The target was a pentapeptide repeat-containing protein from Demequina.

Target sequence: MVARATASHGPQGPKLREVELGHLTEADAYDIDEDTTLEGLRWADASFGDRALRGVAFVGCEFVNVALGDADLTAARFGESRLTRLNVPVLQTPDASWVGAEITASRIGAWEAYGANLRATRLTECKVTYANLRGATLTDVLLTGCTFDELDLMDVKGARVSFVDCTIGVLTAHRTQISDLDLRGASIGAVSGMDGLKGATMSDTQVALLAPQFADHLGIVVQ

Starting nanobody, numbered sequentially along the chain: QVQLVESGGGLVQAGGSLRLSCAASGNIENILAVGWYRQTPGSQRELVATIFDFASPDAGNTNYVDSVKGRFTISGDNAKNTVYLQMSSLKPEDTAVYYCNLFRRPPSRPPPNKYWGQGTQVTVSS

Predicted starting complex, target first:
């Protein structure tokens, strides 16, 4: 029998700074093009339309109640930016980079974020039906007060990812390799890909609630 | 494959009301959201309203562009797979072709699919 190790202190938490927005210039959504770098701008109550905005970069920008659901934001960059009240059916951001970003009070149907890079980034009070982060890199990520019906972390790599007051219906973690993954603040309904939980931190209560699924993974018949 | 059929457009005097319907059929499981958009000639389609859960609308389930807040209401009838846009206090600037659009996620892993209806004309006379 392998003895369970007990650490005297928990996993390292995400290393984050607050987004500090300087002077912002109010901007028109129609001035945005592919591969454009936009700095110090604010959009409020605007729609980006069905435009191809591949590779667009936002640095030090703010988005408030902006309709992004039809825009192709493949490989977009969100640096030192705050996004608030995004109410989008699909957030089309595969391969996007989120560095020093905050997403707050938002409702997202499907977050297409496969291949993304999230660094020093937080989500606060968001509800996401399907989050597809397959193959992404997550470093210093904090999720607070968020609900995910499904959270797909297949093939994700990273460090220092924490959940606080979150709900996850199904967590997919096949081949997930995140050091300092702190799941104690998440209510998790089901896990697919138990191998990705190696080294993660859970509470005693979480382990007890998931025990039937752990048994199933091991081939233990429970009656 | 999803089919969307809009109806309820027409000619109405300023200040009047119309109710648009968007009926969905085909492979419509796993609906993420339904939106109403409008388009005038020479412009891109403009989002008007979105509903994520049309069985029980609340502040977290619907969203509106500022120009229609308080005048338009998006709602759904899950039993009929139909989404409505109730338009009140109509203005001539509301004149446009109105389209519904539906996002769904197939049961397997592909990206969400987006579907558009054919559109229904709304004309508001002064």
């Amino acid at each position: 029998m392998v003895a369970r190790a007990t650490a005297s202190h928990g996993p390292q938490g995400p290393k984050l700074r607050e987004v500090e927005l300087g002077h912002l210039t109010e901007a028109d959504a129609y001035d945005i093009d592919e591969d454009t770098t936009l700095e110090g701008l604010r959009w409020a109550d605007a729609s980006f339309g069905d435009r191809a905005l591949r590779g667009v970069a936002f640095v030090g920008c703010e988005f408030v109640n902006v309709a992004l659901g039809d825009a192709d934001l493949t490989a977009a960059r969100f640096g030192e930016s705050r996004l608030t009240r995004l109410n989008v059916p699909v957030l089309q951001t595969p391969d996007a980079s989120w560095v020093g970003a905050e997403i707050t009070a938002s409702r997202i149907g499907a977050w297409e974020a496969y291949g993304a890079n999230l660094r020093a980034t937080r989500l606060t009070e968001c509800k996401v039906t399907y989050a597809n982060l397959r193959g992404a890199t997550l470093t210093d990520v904090l999720l607070t007060g968020c609900t995910f019906d499904e959270l797909d972390l297949m093939d994700v790599k990273g460090a220092r990812v924490s959940f606080v007051d979150c709900t996850i219906g199904v967590l997919t973690a096949h081949r997930t390799q995140i050091s300092d993954l702190d799941l104690r603040g998440a209510s998790i309904g089901a896990v697919s890909g138990m191998d990705g939980l190696k080294g993660a931190t859970m509470s005693d209560t979480q382990v007890a609630l998931l025990a039937p699924q752990f048994a199933d993974h091991l081939g233990i018949v429970v009656q | 494959q999803v089919q969307l059929v809009e109806s309820g457009g027409g000619l109405v005097q300023a200040g009047g009301s119309l109710r648009l319907s968007c009926a969905a059929s085909g492979n419509i499981e796993n609906i993420l959201a339904v939106g109403w958009y409008r388009q005038t000639p020479g412009s891109q389609r403009e989002l008007v309203a979105t509903i994520f859960d049309f069985a029980s609308p609340d502040a977290g389930n619907t969203n509106y562009v500022d120009s229609v807040k308080g005048r338009f209401t998006i709602s759904g009838d899950n039993a009929k797979n139909t989404v409505y846009l109730q338009m009140s206090s109509l203005k001539p600037e509301d004149t446009a072709v109105y389209y519904c659009n539906l996002f769904r996620r197939p049961p397997s892993r592909p990206p969400p699919n987006k579907y558009w209806g054919q559109g229904t004309q709304v004309t508001v006379s002064s």

All structures and binding effects were computed rather than measured.

The first trial combined p.Leu32Asp, p.Phe52Trp, p.Arg109Lys and p.Pro112Phe. In the starting binder, Leu32 rested against target Thr129 and Tyr130, and Phe52 covered target Val88, Pro89, Arg107 and Gly109. Binder Arg109 lay near the like-charged target Arg134, and Pro112 touched target Val90 and Glu112. The variant was predicted to bind far less tightly than the parent, the best design so far. No reliable pose emerged to explain why.

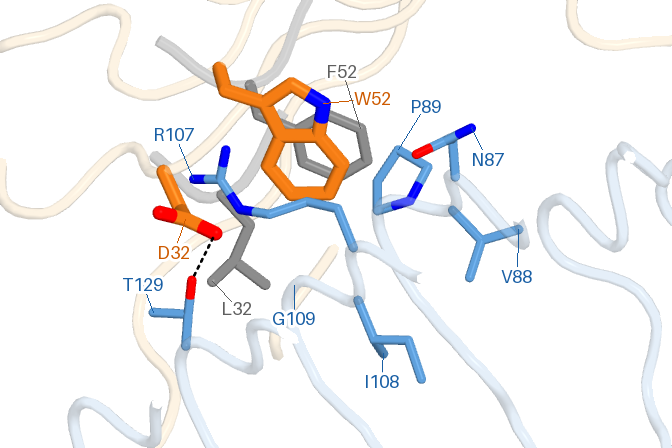
The p.Phe52Trp and p.Leu32Asp changes, with old side chains gray, new ones orange and target residues, including Pro89 and Thr129, blue. Here and below, any dashes link polar atoms that lie close in one sampled model; the text counts only contacts that most of the models share.

The second trial made p.Leu32Val, p.Phe52His, p.Phe103Leu and p.Arg105Asn. Binder Phe103 had touched target Pro89 and Val90, while Arg105 lay against target Tyr130 and formed a salt bridge with Glu150. The variant behaved as a compromised binder in the model. Its placement was uncertain, though asparagine could not have kept the salt bridge.

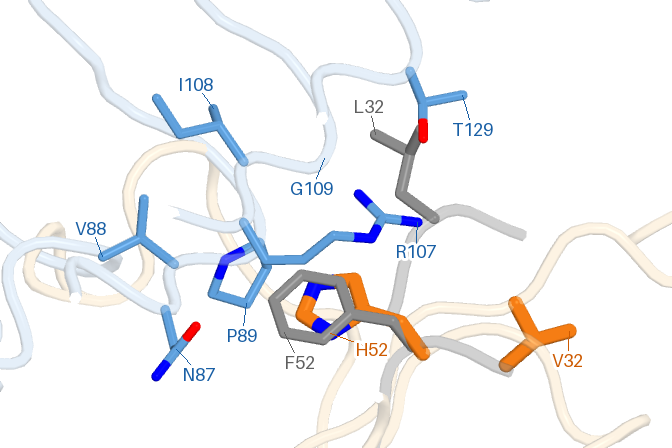
The p.Phe52His and p.Leu32Val changes, overlaid on the parent's pose near target Val88, Pro89 and Thr129.

Next came p.Asn30Lys, p.Leu32Pro, p.Ala33Gly and p.Arg109Ser. Binder Asn30 had no lasting contact, and Ala33 touched target Pro89. The variant was a much weaker predicted binder and could not be placed reliably. Adjacent proline and glycine may have disturbed the CDR1 loop.

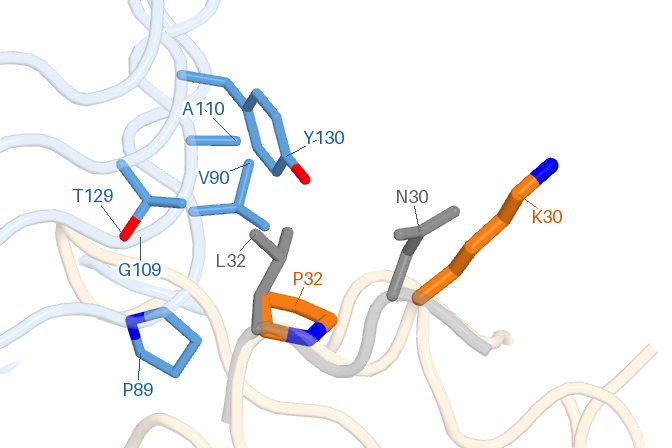
The p.Leu32Pro and p.Asn30Lys changes, overlaid on the parent's pose near target Thr129 and Tyr130.

The fourth trial, p.Pro110Gly, replaced a CDR3 residue that made no stable contact. The variant was predicted to bind far more tightly and became the parent. The backbones of binder Gly110 and Ser108 formed hydrogen bonds to target Tyr114 and Asn132, respectively, although binder Tyr37 lost its bond to target Asp70. Exchanging rigid proline for flexible glycine probably let the loop settle against the target.

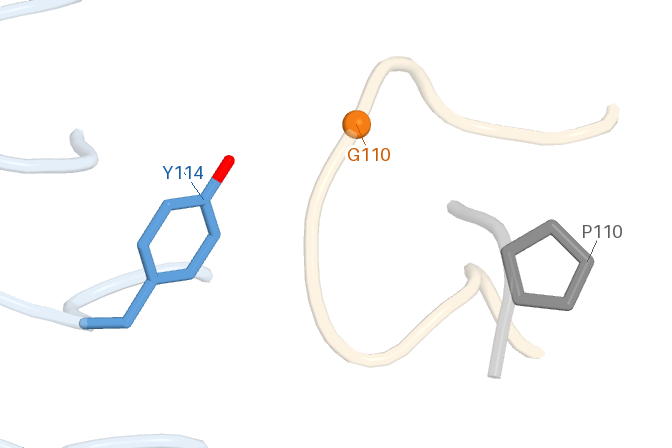
The p.Pro110Gly change beside target Tyr114, with the earlier binder overlaid on the variant's pose.

The fifth trial, p.Pro107Ile, replaced a proline that only grazed target Glu112. The variant behaved as a severely compromised binder in the model. Isoleucine found no lasting partner, and the backbone bonds from binder Ser108 and Gly110 disappeared. This proline probably held the loop in shape.

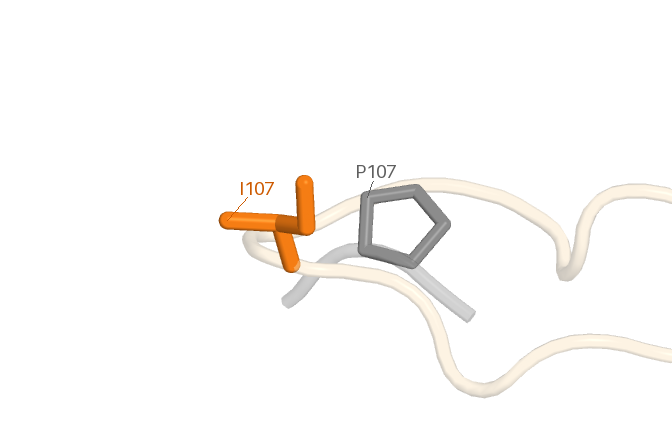
The p.Pro107Ile change, with the parent overlaid on the variant's pose and no target residue near enough to draw.

The sixth trial joined p.Phe52Met, p.Asp58Gln and p.Arg105Tyr. Binder Phe52 had touched target Val88, Arg107 and Gly109, while Asp58 and Arg105 paired with target Lys127 and Glu150. The variant was a much weaker predicted binder. In a shifted pose, methionine and tyrosine still met the target, but both salt bridges were gone, a plausible cause.

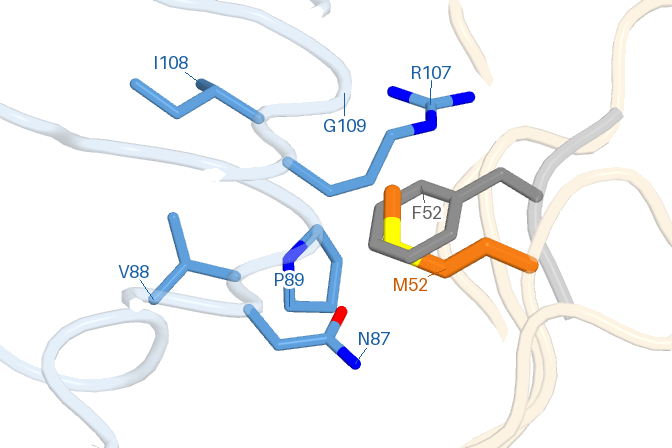
The p.Phe52Met change near target Asn87, Val88, Pro89 and Arg107.

The seventh trial introduced p.Ala33Val, p.Phe54Trp, p.Arg105Lys and p.Pro112Val. Binder Ala33 had touched target Pro89, Phe54 had no steady partner, and Pro112 met target Val90 and Gln92. The variant was predicted to bind more tightly, and all four changes were kept. The pose shifted, with binder Val33 still on target Pro89, Trp54 free and Lys105 preserving the bridge to target Glu150. Binder Val112 gained a backbone hydrogen bond to target Glu112, perhaps because valine has the amide hydrogen that proline lacks. No change was tested alone.

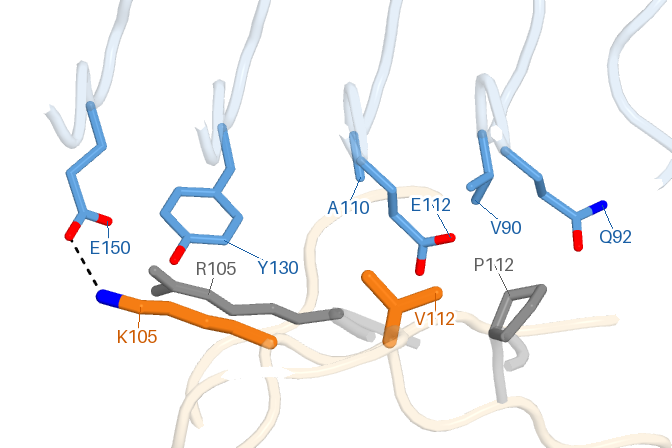
The p.Pro112Val and p.Arg105Lys changes near target Val90, Glu112, Tyr130 and Glu150.

Then came p.Phe52Ile, p.Lys105Leu and p.Pro111Asn. Binder Phe52 had spanned target Val88 and Arg107 through Gly109, while Pro111 brushed target Glu112 and Tyr114. The variant behaved as a poorer binder in the model. Isoleucine reached only target Arg107 and Gly109, and leucine kept target Tyr130 without bridging to Glu150. Either loss could have mattered.

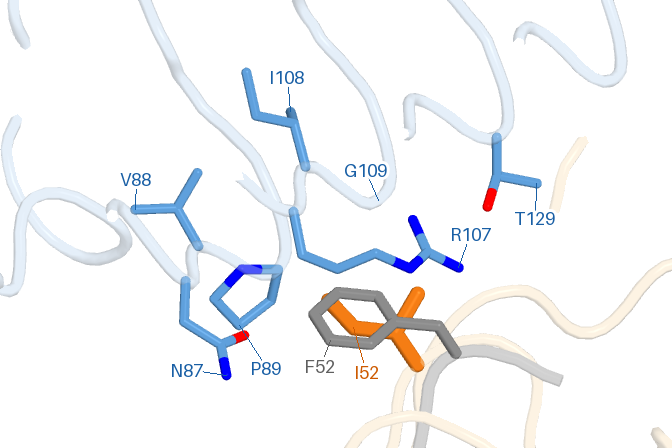
The p.Phe52Ile change near target Val88, Arg107, Ile108 and Gly109.

The ninth trial combined p.Leu32Gly, p.Phe103Trp and p.Val112Phe. Binder Leu32 had touched target Tyr130, and Phe103 and Val112 shared target Val90. The variant was a much weaker predicted binder. Phenylalanine reached target Ala110 and Tyr130, but glycine made no lasting contact and tryptophan missed target Pro89. The new packing apparently did not compensate.

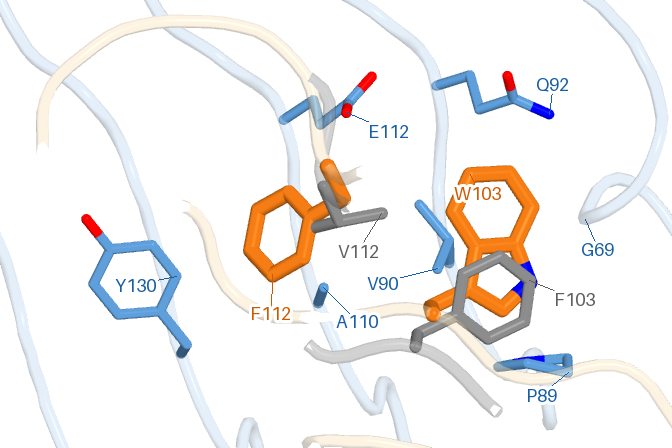
The p.Val112Phe and p.Phe103Trp changes near target Pro89, Val90 and Tyr130.

The tenth trial made p.Val33Trp, p.Phe52Gln and p.Pro111Lys. Binder Val33 and Phe52 had covered target Pro89 and Val88. The variant was predicted to bind far less tightly. No dependable pose emerged, so crowding by tryptophan remained a guess.

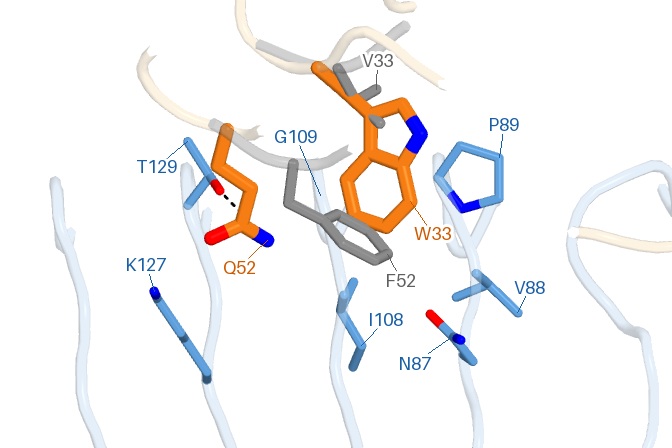
The p.Phe52Gln and p.Val33Trp changes near target Val88, Pro89 and Gly109.

The eleventh trial brought p.Val33Lys, p.Thr50Val, p.Phe52His and p.Arg109Asn. Binder Val33 and Thr50 had shared target Pro89, and Arg109 leaned on target Tyr114 and Arg134. The variant behaved as a badly compromised binder in the model. Its pose was unresolved, but lysine may have been ill suited to the nonpolar patch.

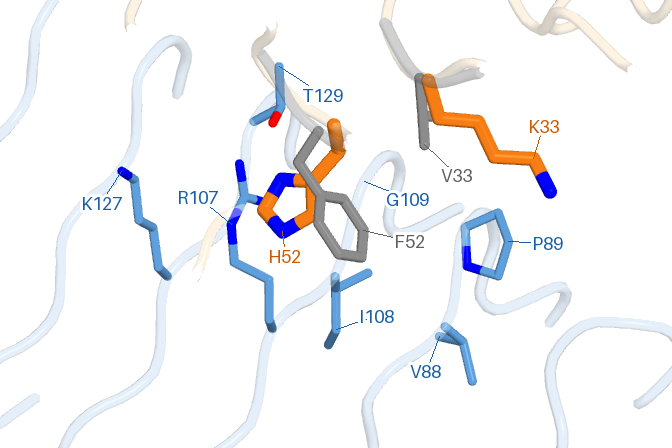
The p.Phe52His and p.Val33Lys changes, overlaid on the parent's pose near target Val88, Pro89 and Arg107.

The twelfth trial tested p.Leu32Arg, p.Lys105Thr and p.Gly110Asp. Binder Leu32 and Lys105 had shared target Tyr130, and Gly110 now only skimmed the target. The variant was a much weaker predicted binder. Arginine took over the bridge to target Glu150 but left Tyr130, and binder Val112 lost target Val90. Relocating the charge apparently did not suffice, and aspartate may have constrained the loop.

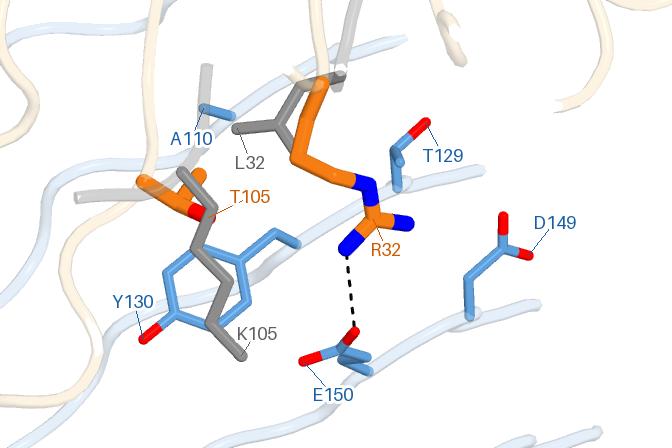
The p.Leu32Arg and p.Lys105Thr changes near target Tyr130 and Glu150.

The thirteenth trial combined p.Asn30Arg, p.Asp53Ser and p.Pro111Arg, all at positions with little or no target contact. The variant was predicted to bind more tightly and became the parent. Binder Arg30 stayed free, while Ser53 formed a hydrogen bond to target Asp149, which aspartate might have repelled. Binder Arg111 formed salt bridges with target Asp72 and Glu112 and a hydrogen bond to Thr74. A better match to these acidic surfaces probably helped.

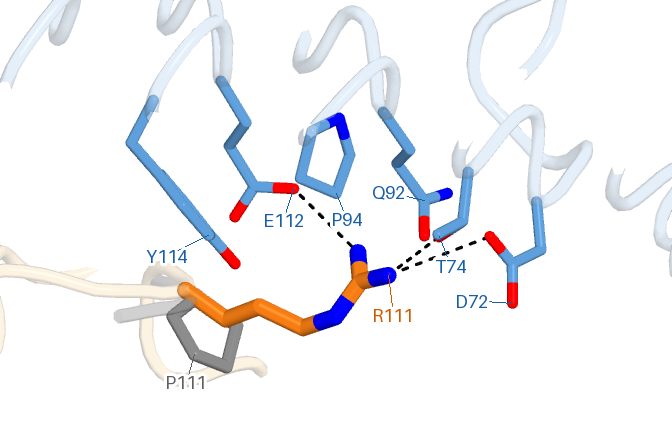
The p.Pro111Arg change near target Asp72, Thr74, Pro94 and Glu112.

The fourteenth trial made p.Phe103Asn, p.Pro106Asp, p.Ser108Glu and p.Arg109Ser. Binder Phe103 had touched target Pro89 and Val90, Pro106 and Ser108 lacked steady partners, and Arg109 lay against target Arg134. The variant behaved as an improved binder in the model and was kept. The backbones of binder Glu108 and Ser109 bonded to target Arg134, and that of Gly110 to target Tyr130 and Asn132. Relieving repulsion between the arginines may have helped, although binder Lys105 now approached target Arg134 and binder Arg111 lost its salt bridges.

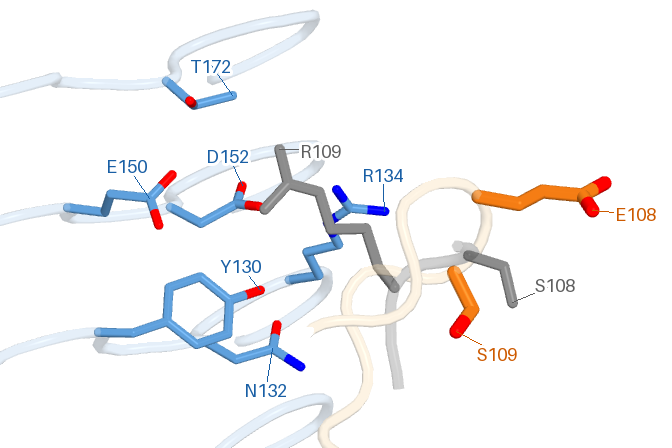
The p.Arg109Ser and p.Ser108Glu changes near target Asn132 and Arg134.

This design was the best overall, with a confidently modelled interface and far better predicted binding than the start: QVQLVESGGGLVQAGGSLRLSCAASGNIERILVVGWYRQTPGSQRELVATIFSWASPDAGNTNYVDSVKGRFTISGDNAKNTVYLQMSSLKPEDTAVYYCNLNRKDPESGRVNKYWGQGTQVTVSS

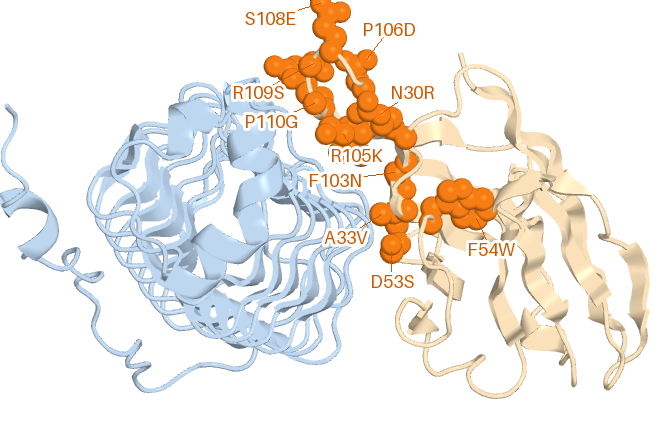
The final complex, with the target pale blue, the binder pale orange and side chains that differ from the start as orange spheres.

The predictions favored a binder that covered target Val88, Pro89 and Tyr130 with nonpolar side chains: phenylalanine at binder position 52, a small residue such as valine at 33, and leucine at 32. They also favored lysine or arginine at 105, opposite target Glu150. Every variant that replaced Leu32 or Phe52, or removed that charge, fared worse, though always alongside other changes. Around this core, binder Tyr37, Gln44 and Ser53 supplied hydrogen bonds to target aspartates.

In CDR3, the predictions favored backbone hydrogen bonding, with proline at 107, glycine at 110 and, less certainly, serine at 109, arginine at 111 and valine at 112. Only positions 107 and 110 were tested singly. The combined changes argued tentatively against a bulky or charged residue at 33, phenylalanine at 112, and a positive residue at 109 facing target Arg134.